User: A glutamate in a loop of my target meets all three CDRs of my nanobody. The target is a bacterial addiction module toxin of the HicA family.

Target: MTPKLPSFNACQVISILKRHGFALDRQSGSHAVFIHSDGRRTTVPIHGKRDLGKGILHQIMKDAELTLDDMMKG

Starting nanobody: QLQLVETGGGLVKPGGSLRLSCVVSGFPVLSHRMAWVRQAPGKELEWVSTILSFLGTTYYEDSVRGRFTISTDNAKNTLYLQMSSLKPEDTAVYYCARSLRPGSRDPGDFDPWGQGTQVTVSS

Predicted complex (target, then binder):
């Protein structure tokens, strides 16, 4: 059984990023750039409370080096 | 209850290959950050490689890049390190461990650890 990654909206993802040491660097329109002091960075699209697409979510996880366990712990 | 068991170490000549295995119990490797860390005689622990299995992202210490390959078999809950083009300086005890902190390579951020398996590269 492959574990399922639930849907997340931008607010939830930003909360997870902040818990893992990311801070807002800049926002340009509907996109916010988050950066960590060790040089990791990622971009979160903000479109109200809509869930992020899975491809975008996976890219954010790759940029931030987050695991499924990290995402599931909220 | 959490248990990591390394196997596959041994004596090998320079240029040779070995495949290390780490059978994991108590948590799924698919959902965590898994790593190989080594300690050469008289040296400090040195991070070797990390894998985030869910998306398949891999990272390597510079001296092993291109020679070592980290992988998982999620159905067997097993972590592997394929080592090729081995050199005497690869001689070490190799540990598998779970990394607790995204982006960290610091051995202090690993828990749990396996017991280690000896790799000796010598003529």
């Amino acid at each position: 059984m492959t574990p399922k990654l639930p849907s997340f909206n931008a607010c939830q993802v930003i909360s997870i990023l902040k818990r893992h040491g990311f801070a807002l660097d800049r926002q340009s329109g509907s996109h916010a750039v988050f950066i960590h002091s060790d040089g990791r960075r990622t971009t979160v699209p903000i479109h109200g409370k809509r869930d992020l697409g899975k491809g975008i979510l996976h890219q954010i996880m790759k940029d931030a080096e987050l695991t499924l366990d990290d995402m599931m712990k909220g | 209850q959490l248990q990591l068991v390394e196997t596959g170490g041994g004596l090998v000549k320079p240029g040779g290959s070995l495949r290390l295995s780490c059978v994991v119990s108590g948590f799924p490797v698919l959902s965590h950050r898994m790593a190989w860390v080594r300690q050469a005689p008289g040296k400090e622990l040195e991070w070797v490689s990390t894998i985030l299995s869910f998306l398949g992202t891999t990272y390597y210490e510079d001296s092993v890049r291109g020679r070592f390959t980290i992988s998982t078999d999620n159905a067997k809950n097993t972590l592997y390190l394929q080592m090729s083009s081995l050199k005497p300086e690869d001689t070490a005890v190799y540990y598998c461990a779970r990394s607790l902190r995204p982006g960290s390579r610091d051995p202090g951020d690993f828990d749990p650890w396996g017991q280690g398996t000896q790799v000796t590269v010598s003529s």

How is the site arranged?

Advisor: Numbering each chain sequentially, with no antibody scheme, that glutamate is target E65. Binder R33, L52, Y59 and CDR3 surround it. CDR1 also runs along target T67 to D70, while binder F54 and L55 lie against a patch around target M61. Every structure and outcome here comes from a computational prediction, with nothing measured in an assay.

User: Binder L30, in CDR1, rests against target P3. What does L30K do?

Advisor: Predicted affinity falls sharply, so the starting design remains the baseline. The mutant has no reliable pose to inspect, but a charge probably suits the nonpolar proline ring poorly.

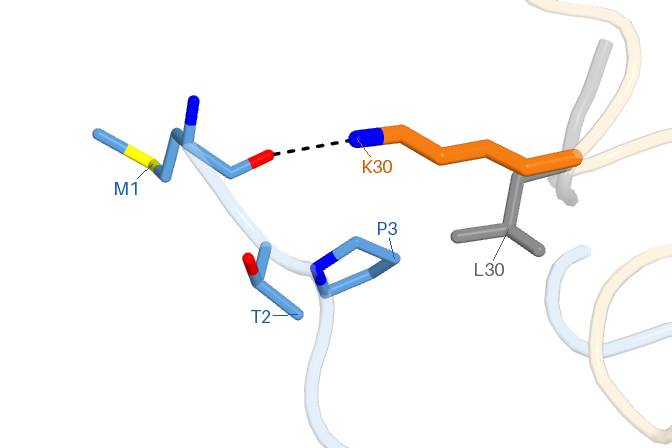
L30K is shown beside target M1, T2 and P3, with the old side chain gray, the new one orange and target residues blue. Each close-up shows one of several predicted models, with close polar atoms joined by dashes; the text follows the consensus of the predictions, so the two can differ.

User: In CDR2, L55 lies against target H58, M61 and K62. What about L55E?

Advisor: There is a large fall in predicted affinity, and leucine stays. The binder cannot be placed with confidence. Any attraction to target K62 presumably fails to repay the loss of hydrophobic packing.

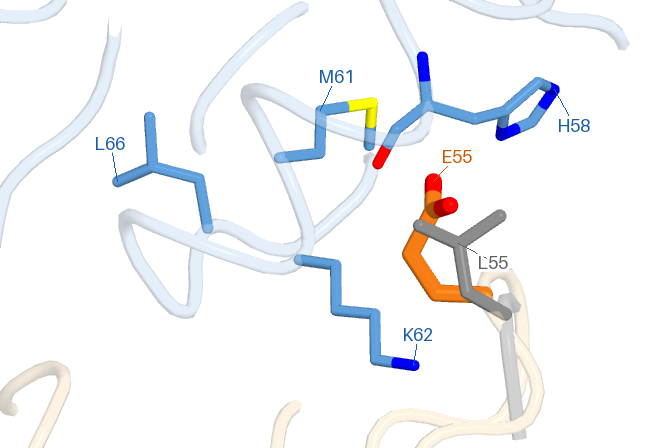
L55E is shown with target H58, M61, K62 and L66.

User: R33 in CDR1 hydrogen-bonds to the target's E65 backbone, touches T67 and forms a salt bridge with D70. How does R33H fare?

Advisor: Predicted affinity falls steeply, leaving the baseline as it is. No dependable pose emerges. Histidine is shorter and mostly neutral, so it probably cannot span arginine's partners or pair as well with the aspartate.

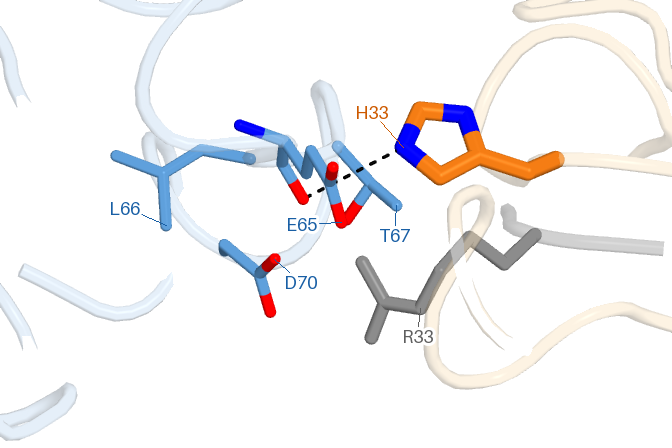
R33H appears with target E65, L66, T67 and D70.

User: And L55D, replacing the leucine against target H58, M61 and K62?

Advisor: This mutant is dropped after a large fall in predicted affinity. Its pose is uncertain too, but aspartate likely shares glutamate's problem: a carboxylate is costly to take out of water.

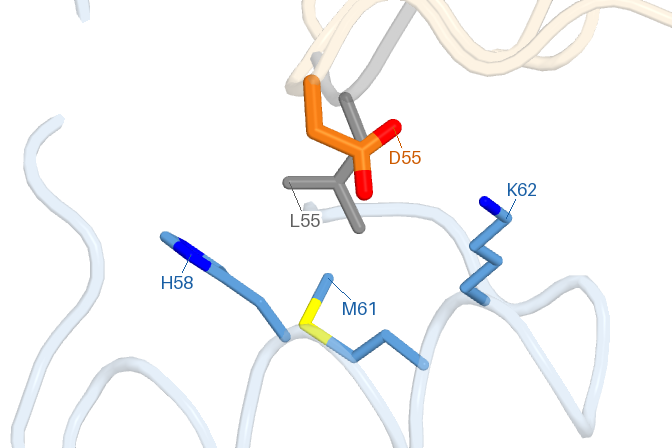
L55D is drawn with target H58, M61 and K62.

User: What if the leucine touching target P3 becomes its isomer, L30I?

Advisor: Predicted affinity rises, and I30 enters the baseline. It still touches target P3, so the contacts alone don't explain the gain. Branching closer to the backbone may improve the fit or steady the loop.

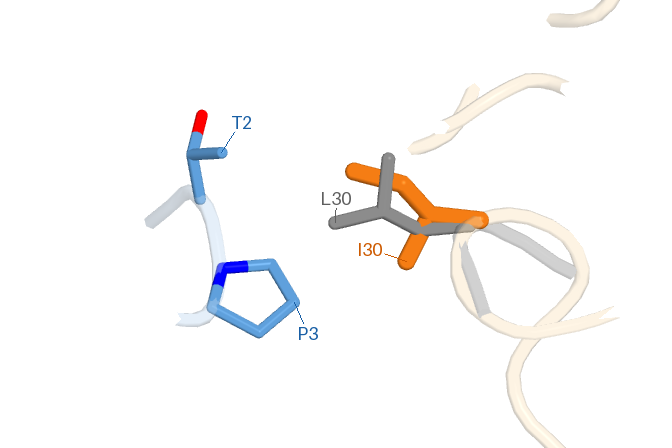
L30I is shown beside target T2 and P3.

User: T57 in CDR2 only grazes target K62. What happens with T57A?

Advisor: Predicted affinity holds about level, so threonine stays. Alanine does settle against target K62, but that small contact seems to add little.

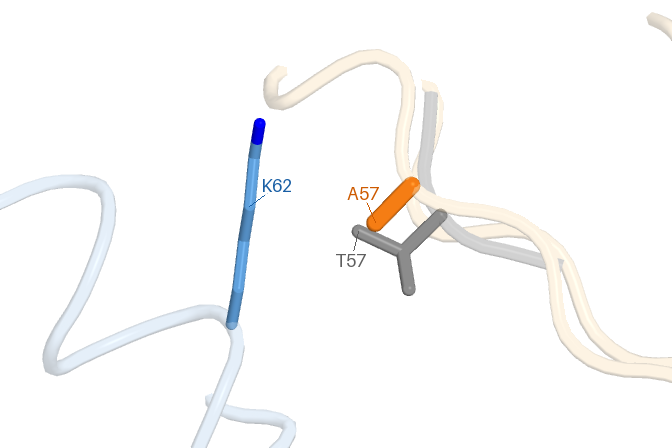
T57A appears beside target K62.

User: With I30 in place, what does R33H do to the arginine's hold on target E65, T67 and D70?

Advisor: Again predicted affinity falls far below the baseline, and R33 is kept. There is no trustworthy pose, which suggests that the gain at binder position 30 cannot make up for arginine's reach and charge.

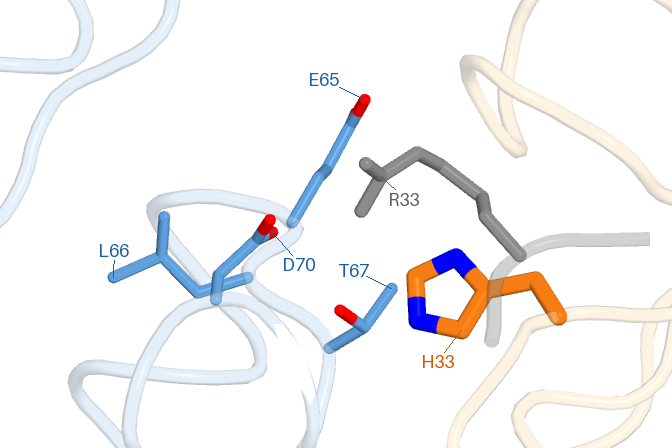
R33H is drawn with target E65, L66, T67 and D70.

User: R105 in CDR3 forms a salt bridge with target E65. What about R105S?

Advisor: Predicted affinity is essentially unchanged, and the baseline stands. Serine makes no lasting target contact. Binder P102 trades target H20 for R40, while binder L52 and L55 lose target T67 and H58 respectively. This salt bridge appears dispensable, perhaps because water competes well for both charges.

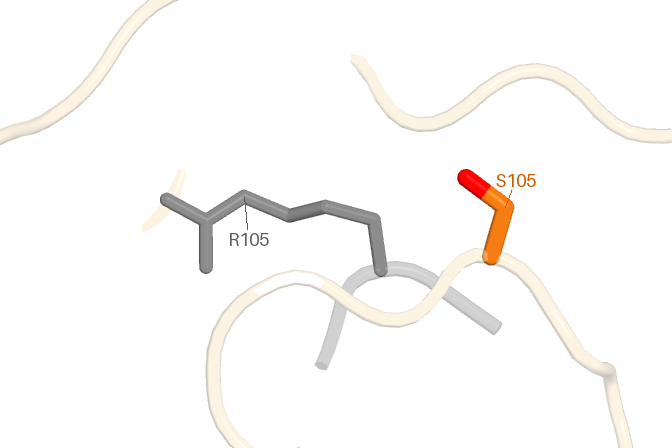
R105S is shown with the old binder overlaid on the new pose and no target residue near enough to draw.

User: S31 in CDR1 makes backbone hydrogen bonds with target T67 and D69 and touches L68. How does S31D do?

Advisor: It brings a steep fall in predicted affinity, so serine remains. Both hydrogen bonds survive, but the contact with target L68 goes. Binder L52 also loses target T67, while binder T57 gains target K62. A likely cause is the added negative charge near target D69 and D70.

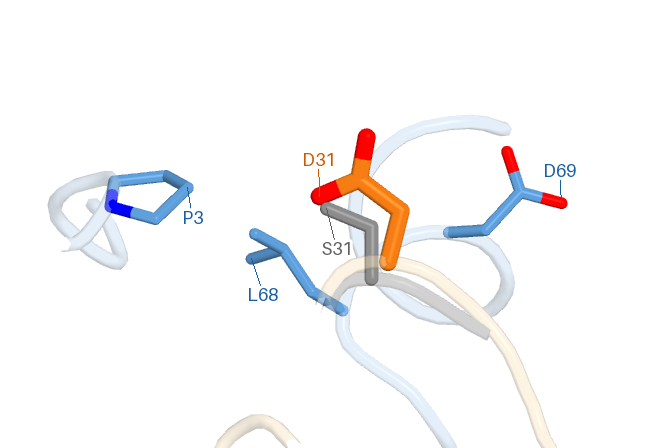
S31D appears with target P3, L68 and D69.

User: Its neighbour H32 leans on target D69. What does H32Y give?

Advisor: Predicted affinity falls, and histidine is retained. Tyrosine leans on the same aspartate, so the contacts leave the loss unexplained.

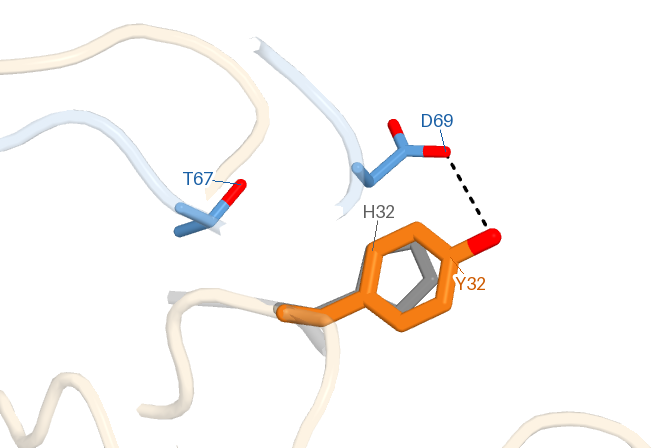
H32Y is shown beside target T67 and D69.

User: L52 in CDR2 sits against target E65 and T67. What about L52N?

Advisor: Predicted affinity rises, and N52 joins I30 in the baseline. Asparagine hydrogen-bonds to the backbone of target L66, and an amide plausibly suits this polar loop better than leucine does. Other contacts shift too: target H58 passes from binder L55 to F54, binder T57 meets target K62, and binder Y59 and P102 release target E65 and H20 respectively.

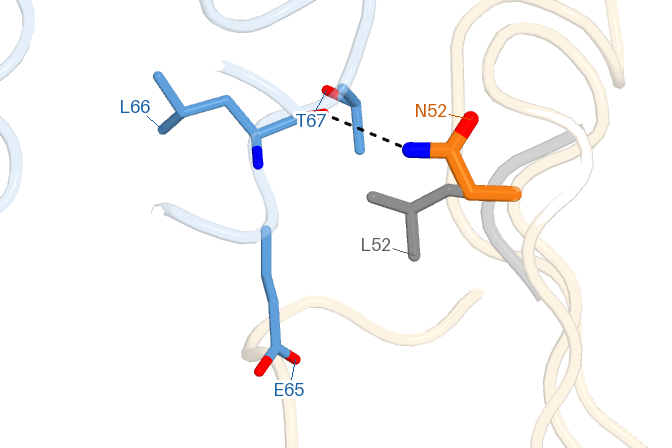
L52N is drawn with target E65, L66 and T67.

User: In this baseline, G103 in CDR3 only brushes target E65. What does G103R do?

Advisor: The change gives a rise in predicted affinity and is carried forward. Arginine forms a salt bridge with target E65, hydrogen-bonds to the target's D38 backbone, and lies against its R40 and E65. These additions apparently outweigh the repulsion from the nearby positive charge of target R40.

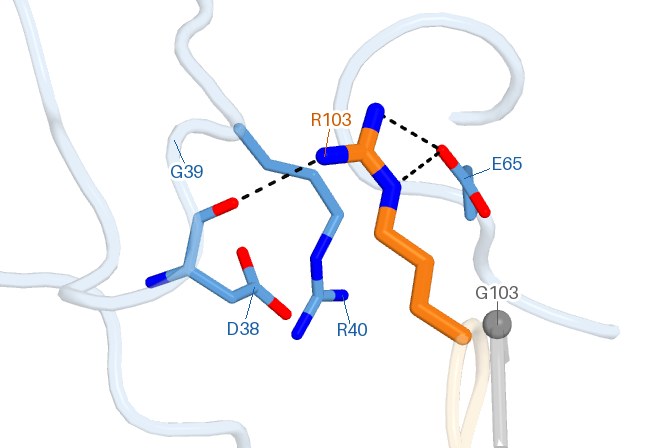
G103R appears with target D38, G39, R40 and E65.

User: Binder H32 still touches target D69. How does H32Y fare alongside N52 and R103?

Advisor: This time predicted affinity barely moves, and H32 stays. Tyrosine keeps the contact and adds a hydrogen bond to target D69, which may offset whatever it costs in the earlier baseline. The same change can thus behave differently in a different background.

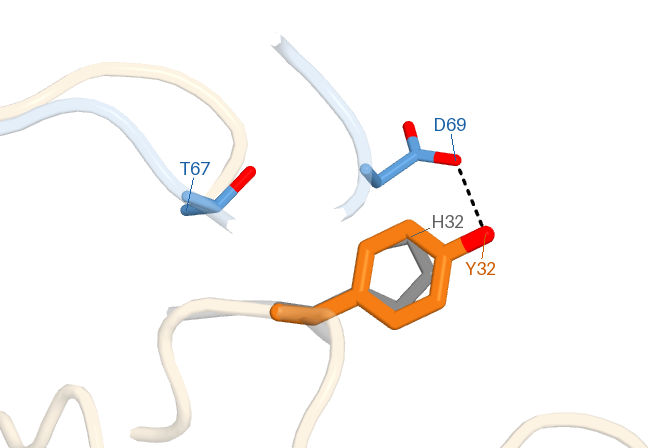
H32Y is drawn with target T67 and D69.

User: Binder L55 now contacts target H58, M61 and K62. What about L55W?

Advisor: Predicted affinity falls a long way, so the mutant is set aside. Tryptophan keeps those partners and even hydrogen-bonds to the target's L66 backbone. The contacts don't account for the fall, though the bulky ring may fit the patch awkwardly.

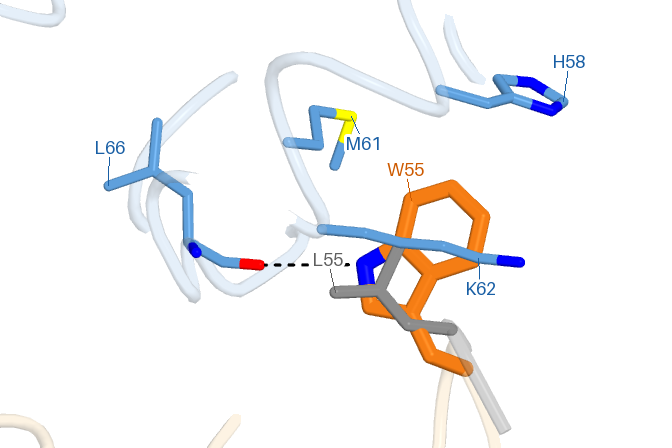
L55W is shown with target H58, M61, K62 and L66.

User: Binder I30 currently touches target T2 and P3. What happens with I30Y?

Advisor: Predicted affinity stays about the same, and isoleucine is kept. Tyrosine holds on to target T2 and swaps P3 for L68, seemingly an even trade.

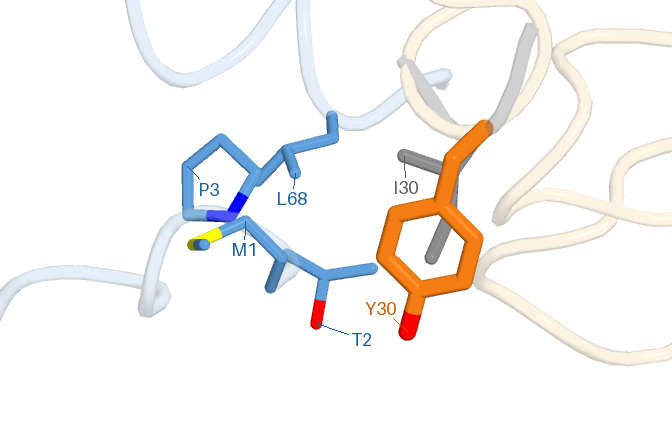
I30Y appears with target M1, T2, P3 and L68.

User: And L55Y, where leucine meets target H58, M61 and K62?

Advisor: Predicted affinity falls, so the baseline keeps L55. Tyrosine hydrogen-bonds to the backbones of target M61 and L66 and still touches M61 and K62, but loses H58. As with tryptophan, shape seems to matter more here than added hydrogen bonds.

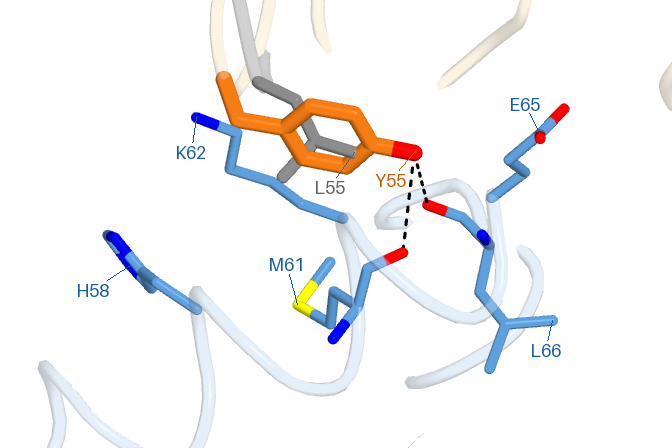
L55Y is drawn with target H58, M61, K62, E65 and L66.

User: What about I30F, at the isoleucine against target T2 and P3?

Advisor: There is no real shift in predicted affinity, and I30 remains. Phenylalanine touches target T2 and L68 just as tyrosine does, suggesting that a ring is tolerated and the hydroxyl matters little.

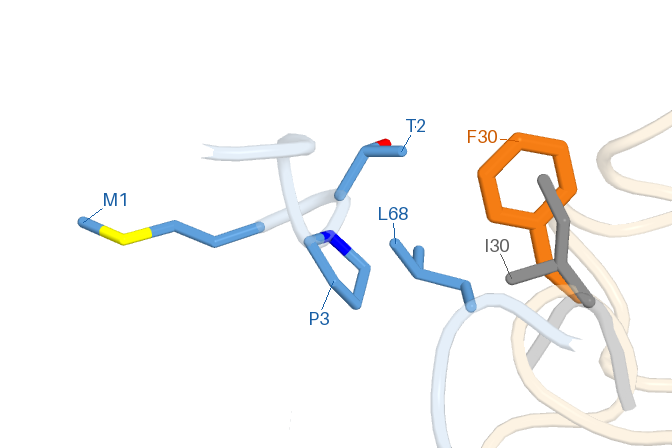
I30F is shown with target M1, T2, P3 and L68.

User: Which design comes out best overall?

Advisor: The one carrying L30I, L52N and G103R. Its predicted affinity is far above that of the start, and its interface is modelled with confidence.

Final nanobody: QLQLVETGGGLVKPGGSLRLSCVVSGFPVISHRMAWVRQAPGKELEWVSTINSFLGTTYYEDSVRGRFTISTDNAKNTLYLQMSSLKPEDTAVYYCARSLRPRSRDPGDFDPWGQGTQVTVSS

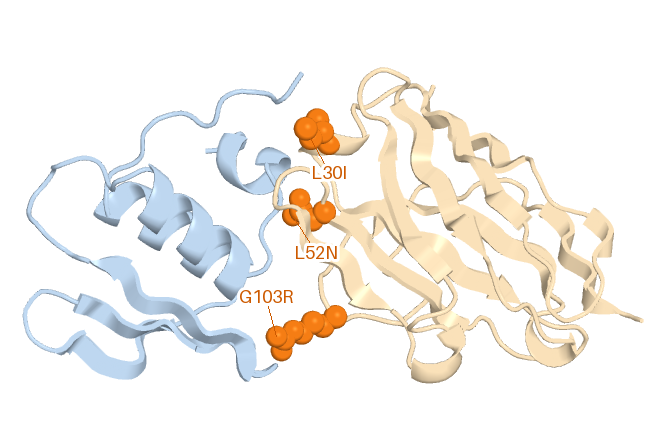
The whole final complex is shown with the target pale blue, the binder pale orange and the side chains that differ from the start as orange spheres.

User: So what does this target want from a binder?

Advisor: The predictions favor polar partners for the target's E65 loop. Binder R33 spans the target's E65 backbone and D70, binder N52 offers an amide to the target's L66 backbone, and binder R103 pairs with target E65 while reaching the backbone of target D38. By contrast, the salt bridge from binder R105 and the threonine at binder position 57 look optional.

Beside that loop, they favor hydrophobic side chains of suitable shape. Binder position 30 does well with isoleucine against target T2 and P3, and about equally with phenylalanine or tyrosine. Binder position 55 prefers leucine, against target H58, M61 and K62, to every alternative tried. Binder F54 sits on target L5, M61 and L68, though no mutant tests it. Near target D69, binder S31 and H32 are worth keeping, as tyrosine at 32 is neutral at best.

On the binder, the predictions argue against lysine at 30, aspartate at 31, histidine at 33, and acids or large aromatic rings at 55, even when those rings add hydrogen bonds.